The binder covers a mostly helical surface of a MarR family winged helix-turn-helix transcriptional regulator from Micromonospora, where charged side chains lie alongside nonpolar ones. It is a nanobody, numbered sequentially along its chain rather than by an antibody scheme. All structures and changes in binding described here are computed, and none has been checked by experiment.

Target sequence: MPETPTAAETFAGLVRVVHLISLAGAQELRTHGLTPAQYQVLVLLHRRPRATQRELTDALGVTKGNVSQLLSRLAEARLLDRTPEGAANRIGLTDRGRQLIRELIPAHQEFLTRSFSALNDEELGTLARLVAKLESRL

Starting nanobody: QVQLVESGGGLVQAGGSLRLSCAASRSSLSYYDVGWYRQAPGKQRELVADIMILFKPLYADSVKGRFTIARDNAKNTAYLQMNSLKPEDTAVYYCNAQRYGSPDGGLWGQGTQVTVSS

Computed backbone of the complex, before any changes:
Amino acid sequence: MPETPTAAETFAGLVRVVHLISLAGAQELRTHGLTPAQYQVLVLLHRRPRATQRELTDALGVTKGNVSQLLSRLAEARLLDRTPEGAANRIGLTDRGRQLIRELIPAHQEFLTRSFSALNDEELGTLARLVAKLESRL
Amino acid sequence: QVQLVESGGGLVQAGGSLRLSCAASRSSLSYYDVGWYRQAPGKQRELVADIMILFKPLYADSVKGRFTIARDNAKNTAYLQMNSLKPEDTAVYYCNAQRYGSPDGGLWGQGTQVTVSS
């Protein structure tokens, strides 16, 4: 019996795990009234204050129309605002948006910790090293 | 916690090129979002380019098309390739590394001076 899985079998396992964690993460975000895409915009603005819409579009790798809809919904929720600066608007988190993302980042970290709880510290370290090794060759 | 050392700055004529390096130690840079910032005298520090783990690289409009950020995880180093340099690019350039999932502003290197003469 082969005890060593093929690369294809290993890849299928990684896809399944990422998919399961992503589904559970989306459910966690829904308890805060957010979609994953909205959360990603808030994370981006937390790390890159005063971004333009073009900068966000480039970073997210989605269409300009999609970013515009995401920004409008988040502005309606008072989580971000636009400040005119020359011909462009700078987009930033409001005080409410900053408070929310400061709560959500640790909550998301706790969610990920639970998602990996089947692994002890040594196993998690080995997985992280192996993922980094694969990444370095791609 | 990670330590960062920038290098590669210097004096260059307008139109020239420089490559800045941000070498990391005590931790793998693959765990971090990495950015290059610059600060000219009397101005606030501004983002030049960054590469976050889950997002495509971002460039400030003033440098797009001229600068390229890259990371080399095997060498535990991030790079900023700066081409077609202008006197307006003169500043101290800083590397920032912020651990993925952290709400903090991250850790900074000491900075490296870039001076572009006309």
């Amino acid at each position: 019996m082969p005890e060593t899985p093929t690369a294809a079998e290993t890849f299928a396992g990684l896809v399944r795990v990422v998919h399961l964690i992503s589904l559970a993460g989306a459910q966690e975000l829904r308890t805060h009234g957010l979609t994953p895409a909205q959360y990603q915009v808030l994370v981006l603005l937390h790390r890159r204050p005063r971004a333009t819409q073009r900068e966000l579009t480039d970073a997210l790798g989605v269409t300009k129309g999609n970013v515009s809809q995401l920004l409008s919904r988040l502005a309606e929720a008072r989580l971000l605002d636009r400040t005119p600066e020359g011909a462009a608007n700078r987009i930033g988190l409001t005080d409410r948006g900053r408070q929310l993302i400061r709560e959500l980042i640790p909550a998301h970290q706790e969610f990920l910790t639970r998602s990996f709880s089947a692994l002890n510290d040594e196993e998690l370290g080995t997985l992280a090293r192996l993922v980094a090794k694969l990444e370095s060759r791609l | 916690q990670v330590q960062l050392v920038e290098s590669g700055g210097g004096l260059v004529q307008a139109g020239g090129s420089l490559r800045l390096s941000c070498a990391a130690s005590r931790s793998s840079l693959s765990y971090y979002d990495v950015g290059w910032y610059r600060q000219a005298p009397g101005k606030q520090r501004e983002l030049v380019a960054d590469i976050m783990i889950l997002f495509k690289p971002l460039y400030a409009d003033s440098v797009k098309g001229r600068f390229t950020i890259a990371r080399d995880n095997a060498k535990n180093t991030a790079y900023l390739q700066m081409n077609s340099l202008k006197p307006e690019d003169t500043a101290v350039y800083y590397c920032n590394a912020q651990r993925y999932g952290s709400p903090d502003g991250g850790l900074w290197g000491q900075g490296t001076q870039v001076t572009v003469s006309s």

At the outset, binder D33 and D50 form salt bridges with target R47 and R48, and framework D61 and K64 pair with target R54 and D58. In CDR2, F55 rests against target Q40, L44, A59 and L60, while CDR3 reaches target H46 and I105. Each round applies its swaps to the current lead, initially this design.

Round 1 combines L58->H in CDR2 with Q98->Y and R99->N in CDR3, and predicted binding is far weaker. In the lead, L58 lies against target R48 and E55, Q98 hydrogen-bonds to target R47, and R99 grazes that arginine. The variant cannot be placed reliably on the target, so its contacts offer no explanation. The starting design stays.

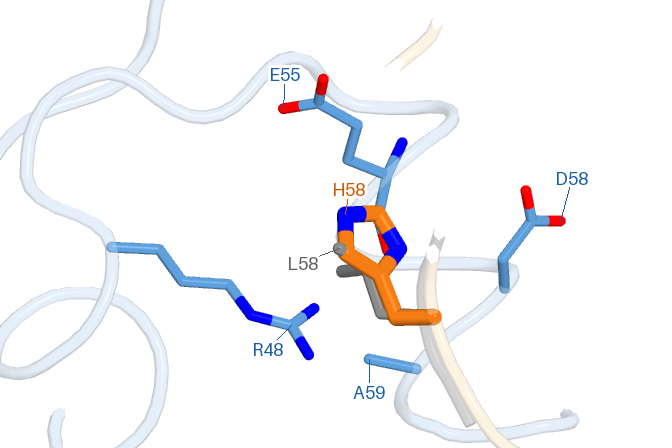
L58->H near target R48, E55, D58 and A59, with the old side chain gray, the new one orange and target residues blue. Throughout, dashed lines are the polar contacts of just the one model drawn; the discussion ignores those that don't recur across predictions.

Round 2 tries M52->V and F55->W in CDR2. Predicted affinity decreases, and both are dropped. The shorter valine hardly reaches target R47 and R48, which methionine leans on, while tryptophan gains target V43 but gives up A59. Lost reach at 52 or an awkward fit at 55 could be responsible.

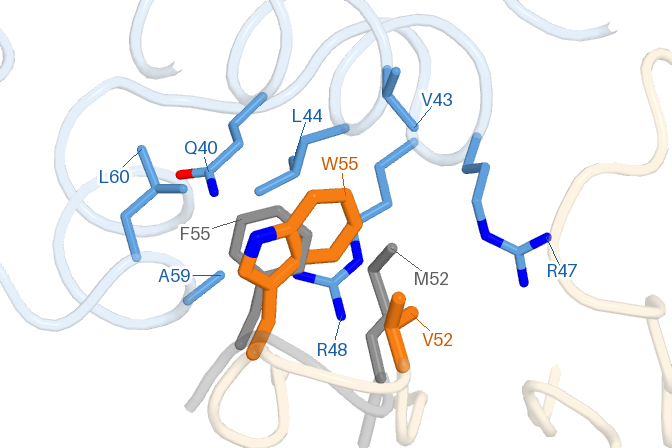
F55->W and M52->V with target Q40, V43, L44, R47, R48, A59 and L60.

With Y31->I in CDR1 and L58->Q, round 3 is predicted to bind worse. Position 31 loses a faint contact with target A128. Glutamine keeps leucine's neighbours, target R48 and E55, but binder K56 no longer rests on target A59. A polar amide may suit this spot less than leucine, though the swaps are not separated. Neither is kept.

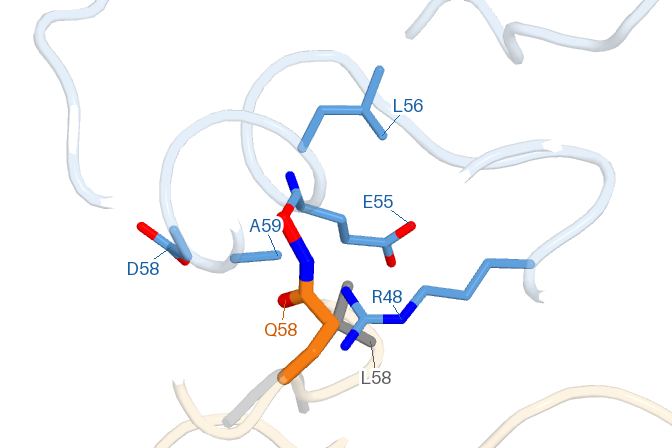
L58->Q among target R48, E55, D58 and A59.

Round 4 pairs Y59->H in CDR2 with Q98->W, and the modelled interface improves. Tryptophan trades the hydrogen bond to target R47 for contact with both H46 and R47, and binder M52 now reaches target L44. Histidine loses tyrosine's slight touch on target E55. A broad aromatic ring suits histidine and arginine neighbours, making W98 a plausible contributor. This becomes the current lead.

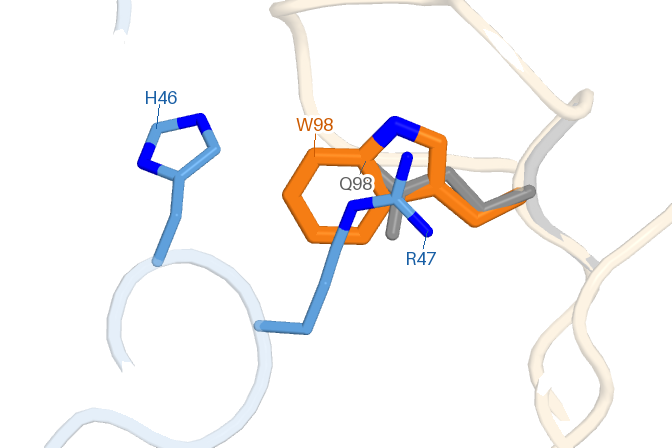
Q98->W beside target H46 and R47.

In round 5, D50->G and K56->V, both in CDR2, are predicted to be deleterious. Glycine removes the salt bridge to target R48. Valine preserves the backbone hydrogen bond to target A59 but not lysine's packing against A59 and G61. Binder L58 shifts from target E55 to A59, and binder D61 gains hydrogen bonds to target T52 and E55, apparently too little compensation. The lead is unchanged.

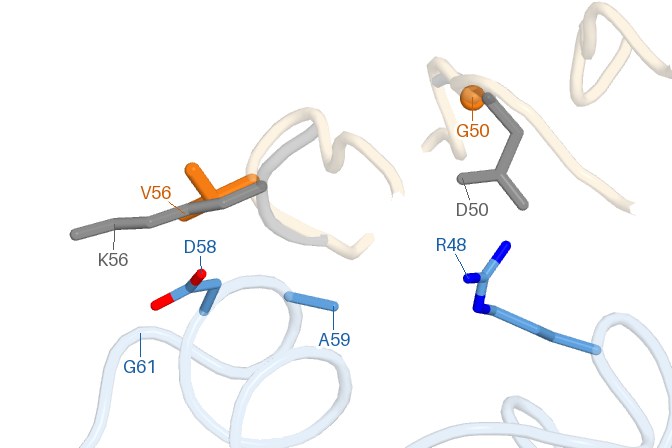
K56->V and D50->G with target R48, D58, A59 and G61.

Round 6 makes G101->S and S102->A in CDR3, leaving predicted affinity about the same. Serine at 101 settles against target Q109, which glycine only skims, and position 102 brushes target I105 either way. These small residues seem peripheral, and neither swap is adopted.

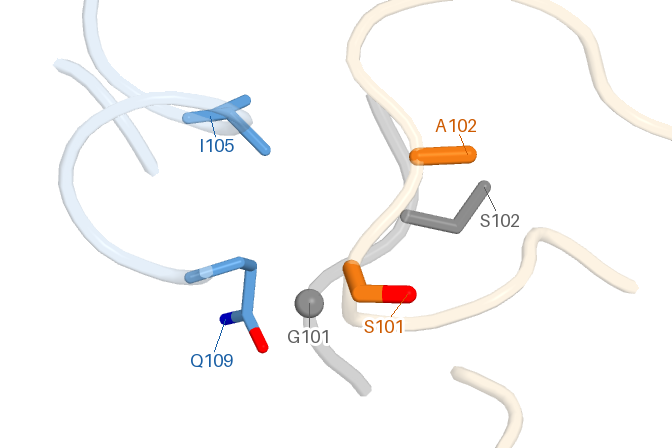
G101->S and S102->A near target I105 and Q109.

Round 7 brings K56->N, L58->I and, in CDR3, G106->E. Predicted binding is stronger. Asparagine lets go of target G61 but retains the backbone bond to A59 and adds a hydrogen bond to the backbone of target D58, a natural job for a short amide. Isoleucine sits against target E55 and A59 instead of R48 and E55, and binder D50 nestles against target R48. E106, like the glycine, has no lasting contact. The CDR2 fit may explain the gain, but no swap is isolated. All three enter the current lead.

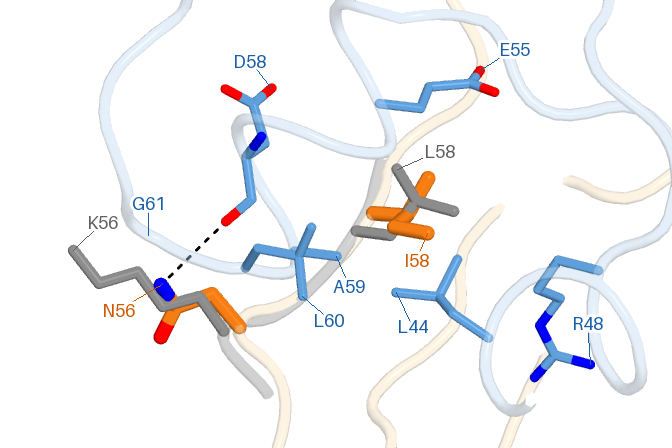
K56->N and L58->I with target R48, E55, D58, A59 and G61.

Round 8, with M52->F and the CDR3 swap P103->V, is predicted to bind better. Phenylalanine keeps target L44 while releasing R47. Valine maintains proline's backbone hydrogen bond to target H46 and extends its contact from I105 to R102 and P106 as well. Both offer nonpolar surface to largely nonpolar neighbours, so either could help, and both are carried forward.

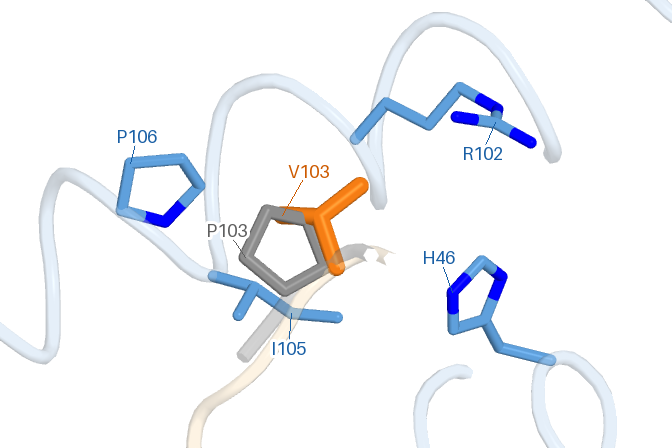
P103->V with target H46, R102, I105 and P106.

For F55->R and W98->Q in round 9, the modelled interface deteriorates. F55 by now spans target Q40, V43, L44, A59 and L60, whereas arginine keeps only Q40 and A59. Glutamine still lies against target R47, and binder E106 gains a salt bridge to it. That bridge apparently cannot offset placing a charge at a hydrophobic patch and shrinking residue 98. The lead stands.

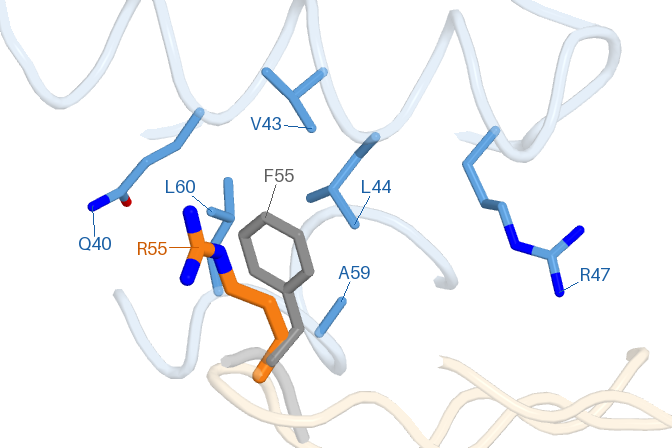
F55->R with target Q40, V43, L44, R47, A59 and L60.

Round 10 tests L29->I in CDR1, H59->Y and S102->T, which together are predicted to be neutral. Position 29 stays clear of the target, and threonine only grazes target R47 and I105. Residue 59 now hydrogen-bonds to target R54 through its backbone, which either side chain allows. Nothing is retained.

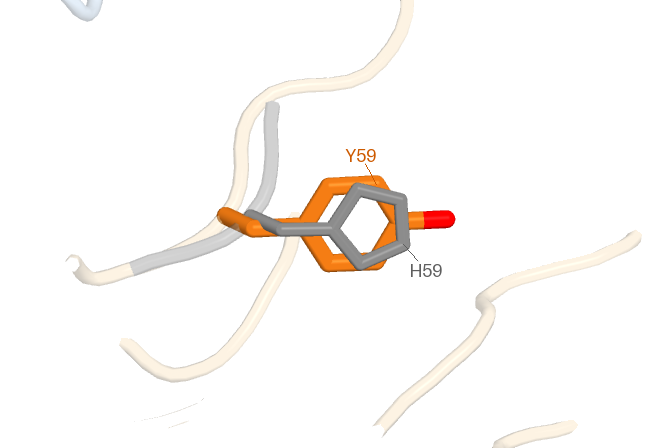
H59->Y, with no target residue close enough to be drawn.

Predicted affinity decreases in round 11, which makes D50->E and V103->F. The longer glutamate still pairs with target R48. Phenylalanine keeps the backbone bond to target H46 and gains packing against H46 and I101, but leaves P106, while binder F55 loses target V43. The extra bulk at either position may nudge the binder out of register. Both swaps are discarded.

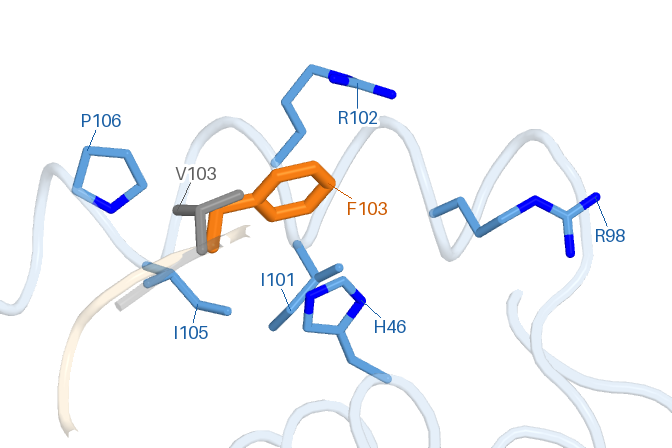
V103->F among target H46, I101, R102, I105 and P106.

Round 12 introduces F52->V and F55->Y, and predicted binding is weaker. Valine still meets target L44, though with a smaller side chain. Tyrosine loses target V43 and brings a hydroxyl to a mostly nonpolar patch. As in round 2, valine at 52 comes with a larger aromatic at 55, so the cost cannot be assigned. The lead keeps both phenylalanines.

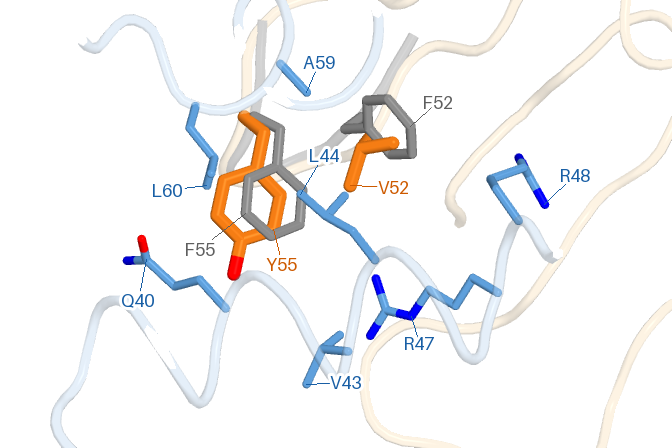
F55->Y and F52->V with target Q40, V43, L44, A59 and L60.

Round 13 repeats H59->Y and S102->T on their own, with no clear change in predicted affinity. The backbone bond to target R54 and the light touch on target I105 persist. Binder F55 slips off target V43, suggesting that this contact alone matters little. The lead is unchanged.

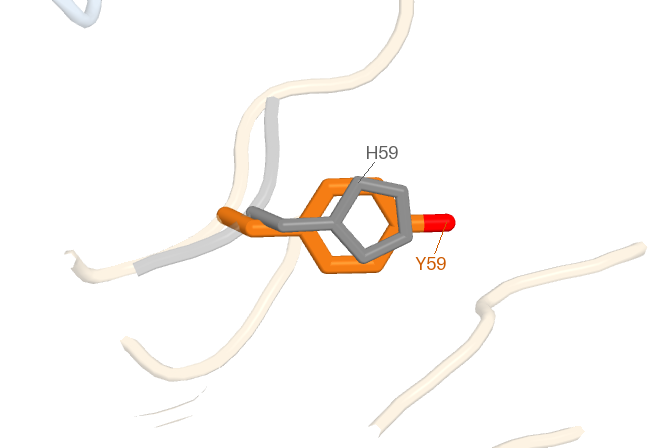
H59->Y, without any target residue near enough to show.

In round 14, H59->Y with Y100->F in CDR3 is predicted to be neutral and is not adopted. Either ring at 100 merely skims target Q109, the bond to target R54 holds, and binder F55 again loses target V43. Repeated tolerance of tyrosine at 59 hints that W98 drove the gain in round 4.

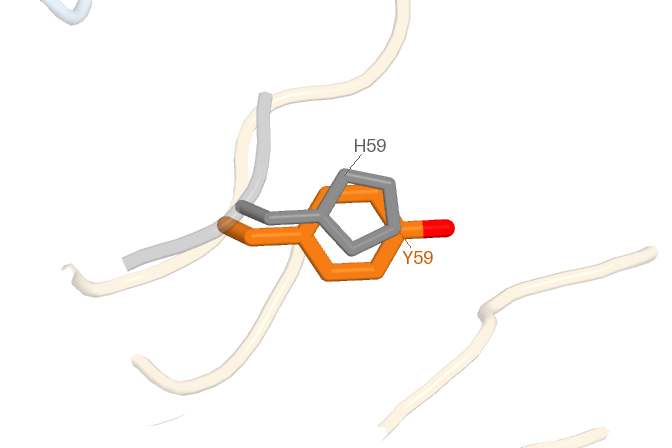
H59->Y, with no target residue within drawing range.

Round 15 tries F55->L and V103->I, and predicted binding stays about level. Leucine covers only target L44 and A59, while isoleucine reproduces valine's contacts. A smaller hydrophobe may suffice at 55, unless isoleucine masks a loss. The current lead remains.

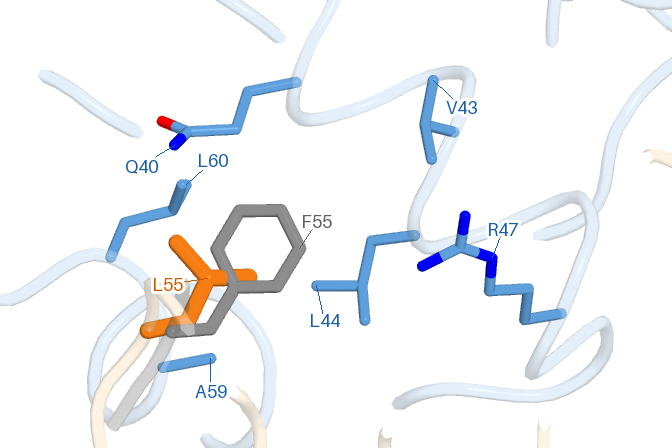
F55->L with target Q40, V43, L44, A59 and L60.

Round 16 combines D33->Y in CDR1, F55->Q and I58->V, and is predicted to bind far worse. Tyrosine touches target R47 but cannot form the salt bridge. Glutamine abandons the hydrophobic patch to hydrogen-bond with R47. Valine adds contacts with target R48 and D58, yet binder F52 and N56 lose their packing against target L44 and A59. Losing charge pairing and nonpolar contact together probably explains the drop. All three are rejected.

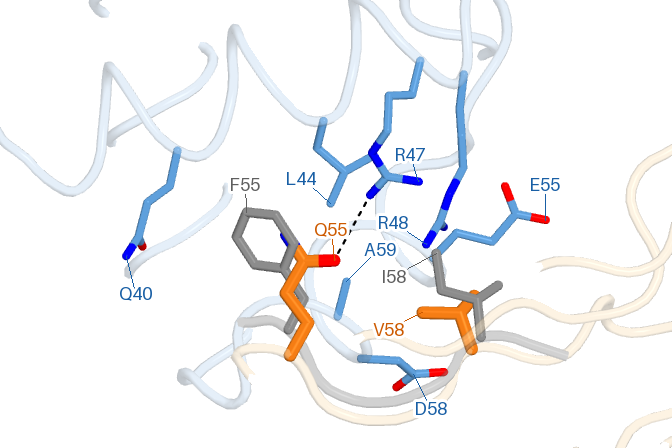
F55->Q and I58->V with target Q40, L44, R47, R48, E55, D58 and A59.

The best design overall comes from round 8 and carries M52->F, K56->N, L58->I, Y59->H, Q98->W, P103->V and G106->E. Its interface is modelled with confidence, and its predicted binding is far stronger than the starting design's.

Final nanobody: QVQLVESGGGLVQAGGSLRLSCAASRSSLSYYDVGWYRQAPGKQRELVADIFILFNPIHADSVKGRFTIARDNAKNTAYLQMNSLKPEDTAVYYCNAWRYGSVDGELWGQGTQVTVSS

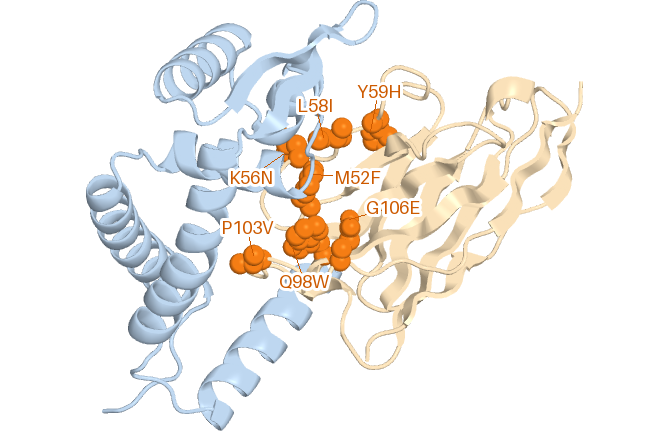
The final complex, with the target pale blue, the binder pale orange and side chains that differ from the start as orange spheres.

The predictions favor a hydrophobic CDR2 centre: phenylalanine at binder 52 against target L44, phenylalanine or possibly leucine at 55 on the patch around target L44 and A59, and isoleucine at 58. They also favor asparagine at 56 for the target backbone at D58 and A59, tryptophan at 98 against target R47, and valine or isoleucine at 103 beside target I105 and P106. Aspartates at binder 33 and 50 pair with target R47 and R48, while the framework salt bridges to target R54 and D58 go untested by any swap. Binder positions 29, 59 and 100 to 102 appear tolerant of modest changes. Since swaps always come in groups, the cautions are inferences: avoid polar, charged or oversized residues at 55, polar ones at 58, valine at 52, a bulky ring at 103, and removing either acid that faces target R47 and R48.